The target is a KTSC domain-containing protein from Bacteroidota, possibly just one domain of it. The binder is a nanobody, numbered sequentially along its chain.

Target sequence: MNFKIDNRTYEIIRATDVDRDGIGIELWDRDNQKLILEIFRHDDKKKLMFSCDKGELPLEVVERFLREFEERVGRKFQEDNWED

Starting nanobody: QVQLQESGGGLVQAGGSLRLSCAASGQTDSLNAMGWFRQAPGKEREFVALIRLKSGRTYYADSVQGRFTISRDNAETTVYLQMNSLKPEDTAVYYCAADVSTGRIRFQGRYYWGQGTQVTVSS

Structure prediction before any mutation:
């Protein structure tokens, strides 16, 4: 999902990971092709982790990122019904 | 290096069901995940479902959550997409996808692709 705020283009995408057993959501600065924020839900470890690679962002961007996390990933950990 | 062979597409009435299959062959040792994307006429290819091959965890697009189920055959590198409660909006070419990334597996990322199979849902 692409959007613009203050003449900068951002994109929010979902991803899993080769090593981290769960699902995350990423905020990208598409003008610079740089990953800025991530929330990752570790379904195996039952933990939510946030990471940031930029010091300052418009508050509206952060608010939208958190809203997309709640709607598209959510806080409920996926059940361990599968064998490794 | 990895070849994907899809099957199971066709014509079905709204409310109906269809099951797609995708078999991976070649250098399958490095596969991390397999899944399905679709492309309707005049639209960009969009994510449908993904399964992590080691853990079996599954992920779905919001538009298909609760209606579609991705599964795998543990003995062979084959994934299935069971599509229930089909709607005309589900009409698209469905592509099998396979991931060999070394880090993040992005739902809008790069994949090996199959040739696609047409699914048409009539009202």

The site centres on the target's strand from Ile13 to Asp17, the loop after it and the C-terminal tail. All structures and binding outcomes here are computed predictions, with no assay behind them. Each design mutates the reference, meaning the best nanobody so far.

## Design 1

Problem: In CDR3, glutamine 108 packs against the target's Ile13. Does predicted binding survive its mutation to asparagine?

Solution: Yes, and it improves, so this becomes the reference. Asn108 keeps the Ile13 contact and hydrogen-bonds to the target's Glu11. The shorter amide may fit better, though that bond does not persist in later models.

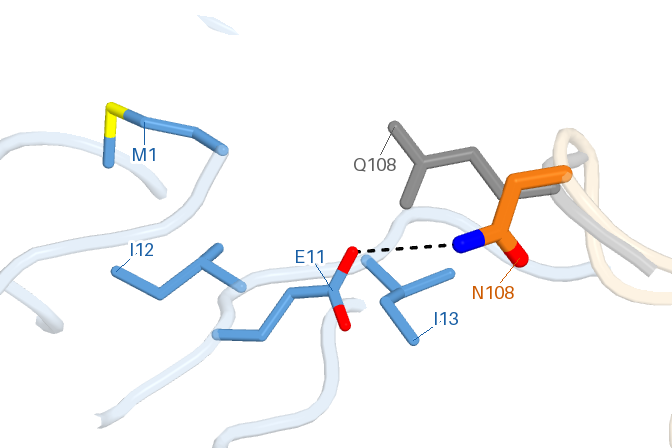
Glutamine 108 (gray) to asparagine (orange), with the target's Glu11, Ile12 and Ile13 (blue). In every panel, a dashed line is a polar contact in that particular model; only those that persist from model to model count as bonds in the text.

## Design 2

Problem: In CDR2, tyrosine 59 packs against the target's Thr16, Gly22 and Ile23, hydrogen-bonding to Thr16 and the Gly22 backbone. Does leucine here make a better binder?

Solution: No, a far worse one is predicted. Leu59 still touches Thr16 and Ile23 but cannot make those bonds, and the binder's Arg52 and Ser55 lose contacts with the target's Asp21. The tyrosine probably steadies its neighbours.

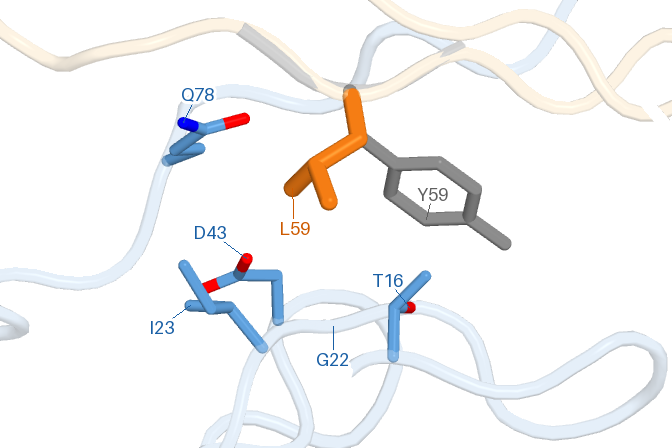
Tyrosine 59 to leucine, the old binder laid onto the new pose, with target Thr16, Gly22 and Ile23.

## Design 3

Problem: Serine 101 in CDR3 only grazes the target's Val18. Weaker or stronger: the binder with glycine here?

Solution: Stronger, by prediction, and Gly101 joins Asn108 in the reference. Glycine also just brushes Val18, so contacts do not explain the gain. Its backbone freedom may help the loop settle.

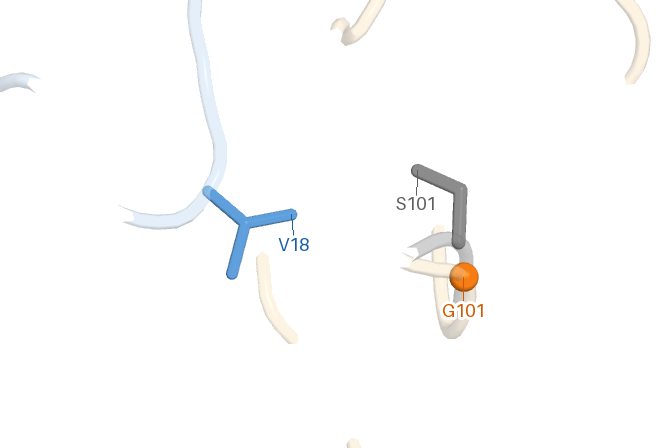
Serine 101 to glycine, with target Val18.

## Design 4

Problem: Isoleucine 105 in CDR3 makes a backbone-to-backbone hydrogen bond with the target's Thr16 and packs against Thr16, Asp17 and Val18. Does binding survive its mutation to tyrosine?

Solution: No, it is predicted to weaken greatly, with no reliable bound arrangement. The ring may be too bulky where the two backbones meet.

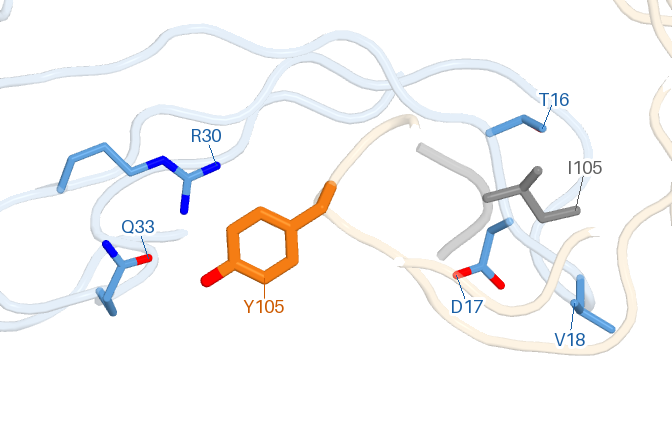
Isoleucine 105 to tyrosine, laid onto the reference pose, with target Thr16, Asp17 and Val18.

## Design 5

Problem: Does mutating isoleucine 105 to phenylalanine, against that same Thr16-to-Val18 stretch of the target, make a better binder?

Solution: No, the model expects a far worse one. Phe105 finds no lasting contact, the nanobody shifts, and its Asn32 leaves the target's Val18. Since this ring has no hydroxyl, shape is the likelier trouble with both aromatics.

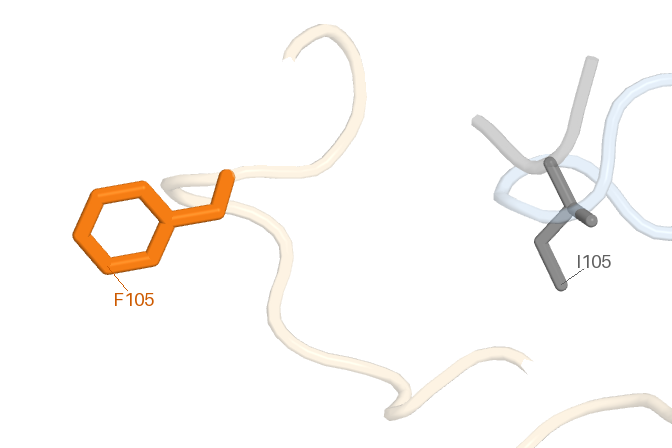
Isoleucine 105 to phenylalanine, the old binder laid onto the new pose, with no target residue close enough to draw.

## Design 6

Problem: Arginine 52 in CDR2 forms a salt bridge with the target's Asp21 and hydrogen-bonds to Thr16 and the backbone of Asp17 and Val18. Weaker or stronger: the binder with leucine here?

Solution: Much weaker, as computed. Leu52 only packs against Thr16, and the binder's Ser55 and Tyr59 each lose a hydrogen bond. This acidic loop apparently needs arginine's charge and hydrogen-bond donors.

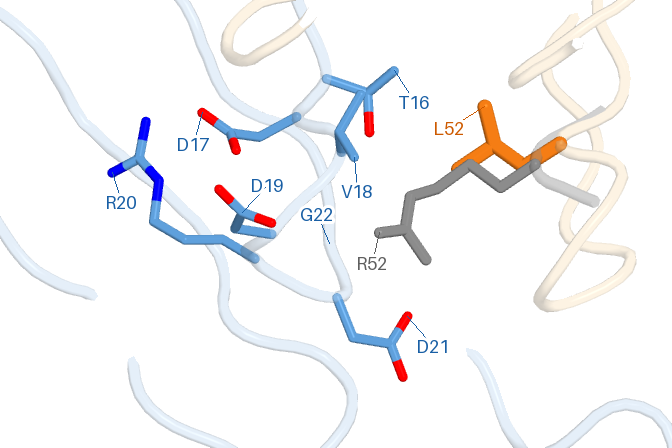
Arginine 52 to leucine, with target Thr16 through Gly22.

## Design 7

Problem: Serine 55 in CDR2 hydrogen-bonds to the target's Asp21. Does binding survive its mutation to glutamine?

Solution: No, predicted binding weakens. Gln55 rests against Asp21 without the bond, and the binder's Arg52 loses its salt bridge there. The longer side chain probably crowds the arginine.

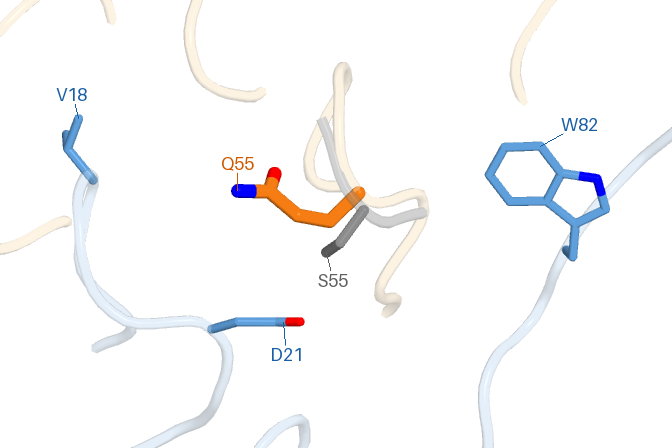
Serine 55 to glutamine, with target Val18, Asp21 and Trp82.

## Design 8

Problem: Tyrosine 59 lies against the target's Thr16, Gly22 and Ile23. Does mutating it to glycine make a better binder?

Solution: No, the prediction is far worse, and the model cannot place the nanobody with confidence. Removing the side chain presumably forfeits both its packing and its hydrogen bonds.

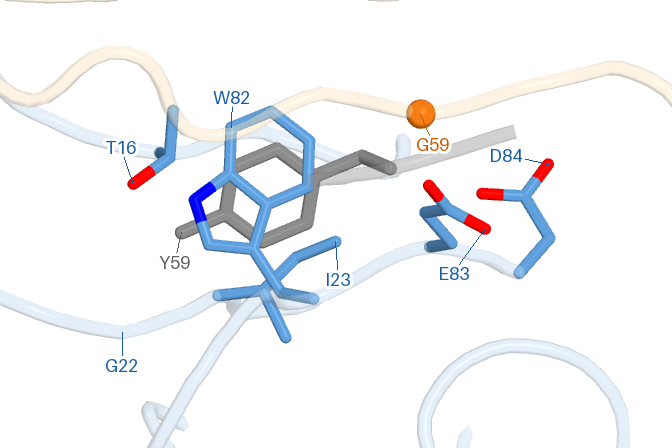
Tyrosine 59 to glycine, with target Thr16, Gly22 and Ile23.

## Design 9

Problem: Asparagine 32 in CDR1 packs against the target's Val18. Weaker or stronger: the binder with leucine here?

Solution: Far weaker in the model, which finds no dependable complex. Leucine might seem a natural partner for valine, so the contact does not explain this. The amide may help shape the binder's own loops.

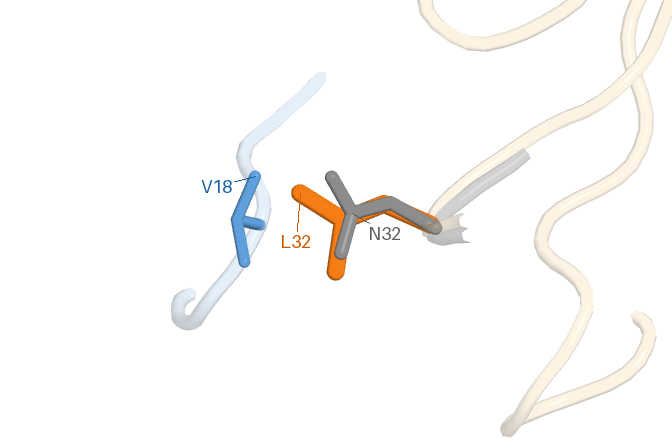
Asparagine 32 to leucine, laid onto the reference pose, with target Val18.

## Design 10

Problem: Asparagine 108 packs against the target's Ile13. Does binding survive its mutation to glutamate?

Solution: No, it is predicted to fall sharply, and the docking becomes uncertain. Glutamate is about the size of the original glutamine, which points to charge, perhaps repulsion from the target's Glu11.

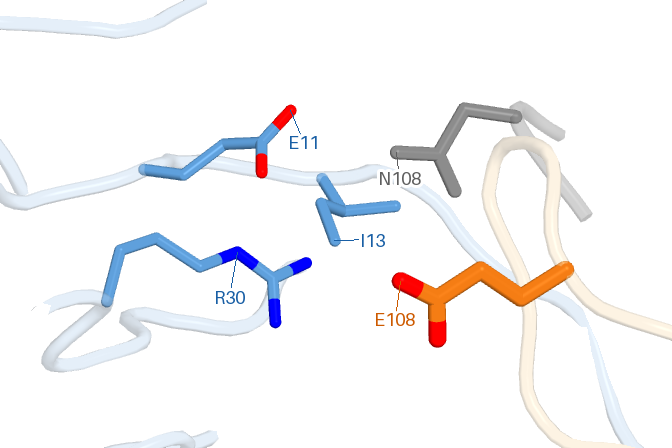
Asparagine 108 to glutamate, laid onto the reference pose, with target Glu11, Ile13 and Arg30.

## Design 11

Problem: Arginine 57 in CDR2 forms salt bridges with the target's Asp21 and Asp80, packs against Asp43, and hydrogen-bonds to the backbone of Gln78 and Glu79. Does phenylalanine here make a better binder?

Solution: No, a far worse one is expected, with no trustworthy placement. A nonpolar ring probably has little to offer among these carboxylates.

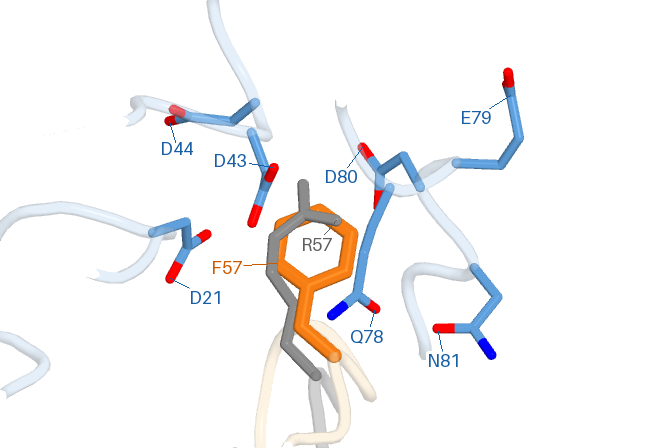
Arginine 57 to phenylalanine, with target Asp21, Asp43, Gln78, Glu79 and Asp80.

## Design 12

Problem: Arginine 57 links the target's Asp21 to its acidic tail. Weaker or stronger: the binder with serine here?

Solution: Much weaker, the model predicts. Ser57 hydrogen-bonds to Asp21 but misses the tail, and the binder's Tyr59 loses its bond to the target's Thr16. Polarity seems insufficient without reach and positive charge.

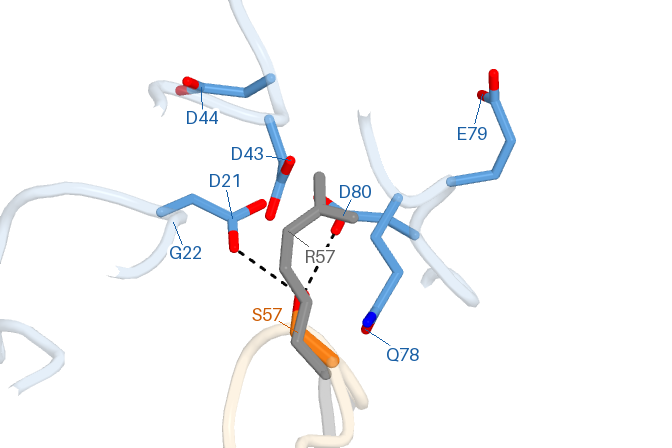
Arginine 57 to serine, with target Asp21, Asp43, Gln78, Glu79 and Asp80.

## Design 13

Problem: Leucine 50 in CDR2 makes only glancing contact with the target's Thr16. Does binding survive its mutation to methionine?

Solution: No, predicted binding drops steeply, leaving no well-defined complex. So light a contact cannot explain this. Leucine may instead support the binder's neighbouring side chains.

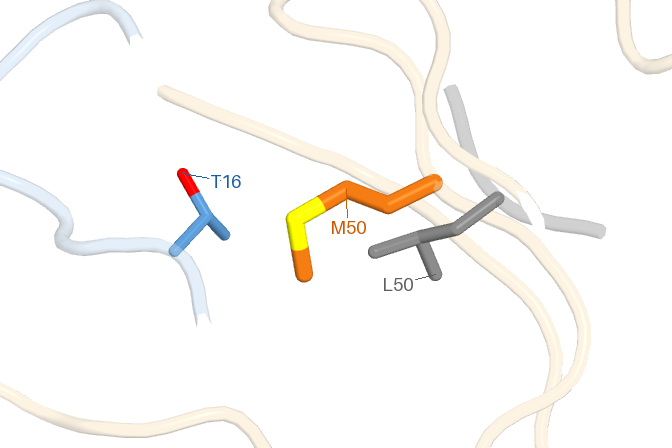
Leucine 50 to methionine, with target Thr16.

## Design 14

Problem: Arginine 106 in CDR3 packs against the target's Ile13 and Ala15 and forms a salt bridge with Glu26. Does isoleucine here make a better binder?

Solution: No, it is computed to be far worse, and its position on the target is unclear. Isoleucine could supply nonpolar packing, but the lost reach and charge at Glu26 likely matter more.

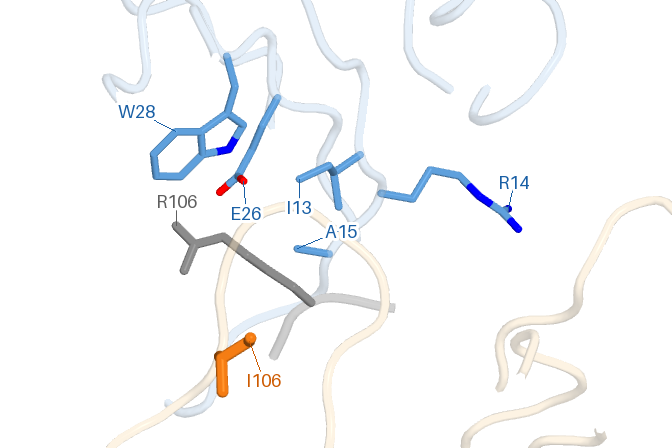
Arginine 106 to isoleucine, laid onto the reference pose, with target Ile13, Ala15 and Glu26.

## Design 15

Problem: Tyrosine 59 hydrogen-bonds to the target's Thr16 and Gly22 while packing against Ile23. Weaker or stronger: the binder with asparagine here?

Solution: Far weaker by prediction, without a convincing bound arrangement. Asparagine can hydrogen-bond but is short. Together with leucine and glycine, it suggests that this spot needs both ring and hydroxyl.

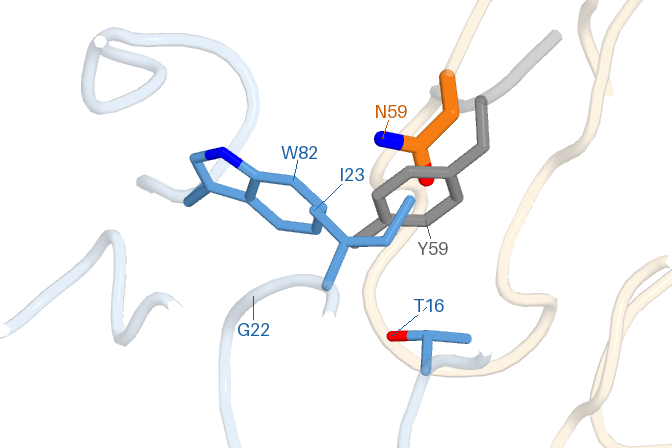
Tyrosine 59 to asparagine, with target Thr16, Gly22 and Ile23.

## Design 16

Problem: Isoleucine 105 pairs its backbone with the target's Thr16 and packs against Asp17 and Val18. Does binding survive its mutation to proline?

Solution: No, the model expects a large loss and settles on no reliable complex. Proline lacks a backbone NH and bends the chain, which probably spoils both pairing and packing.

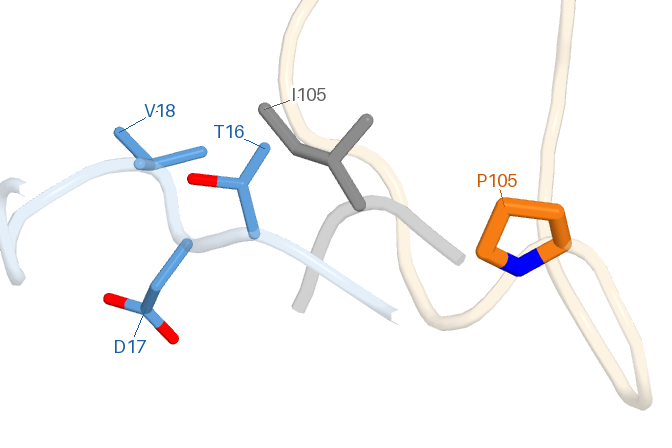
Isoleucine 105 to proline, laid onto the reference pose, with target Thr16, Asp17 and Val18.

## Design 17

Problem: Does mutating isoleucine 105 to threonine, beside the target's Thr16, Asp17 and Val18, make a better binder?

Solution: No, a far worse one is predicted, again with uncertain docking. Threonine keeps the branching but is smaller and polar. Taken together, the mutations here suggest a close fit for isoleucine's size, shape and hydrophobicity.

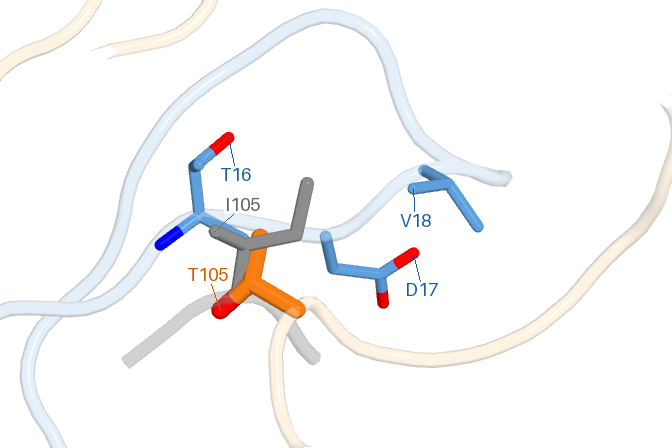
Isoleucine 105 to threonine, with target Thr16, Asp17 and Val18.

## What the target wants

The best nanobody is design 3, carrying glutamine 108 to asparagine and serine 101 to glycine. It is predicted to bind far better than the start, with a confidently modelled interface.

Its sequence: QVQLQESGGGLVQAGGSLRLSCAASGQTDSLNAMGWFRQAPGKEREFVALIRLKSGRTYYADSVQGRFTISRDNAETTVYLQMNSLKPEDTAVYYCAADVGTGRIRFNGRYYWGQGTQVTVSS

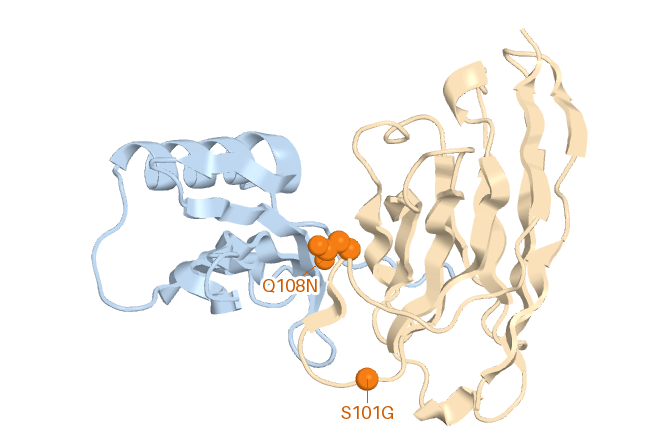
The whole final complex, target pale blue and binder pale orange, with the changed side chains as orange spheres.

The predictions favor a CDR3 whose backbone pairs with the target's Arg14, Thr16 and Val18, through the binder's Phe107, Ile105 and Gly103, with isoleucine supplying the packing at 105. They favor arginines at binder positions 52, 57 and 106, facing the target's Asp21, Asp80 and Glu26. The binder's Arg104 also meets the target's Glu26 and Glu38, though it is not tested here. In CDR2, a small serine at 55 and a tyrosine at 59 complete the hydrogen-bond network around the target's Thr16, Asp21 and Gly22.

At the edges, the predictions prefer glycine at 101 and a short, neutral amide at 108, and they favor keeping Asn32 and Leu50 despite their modest contacts. They argue against removing the tested arginines, placing an acid near the target's Glu11, lengthening position 55, or putting an aromatic, proline or threonine at 105.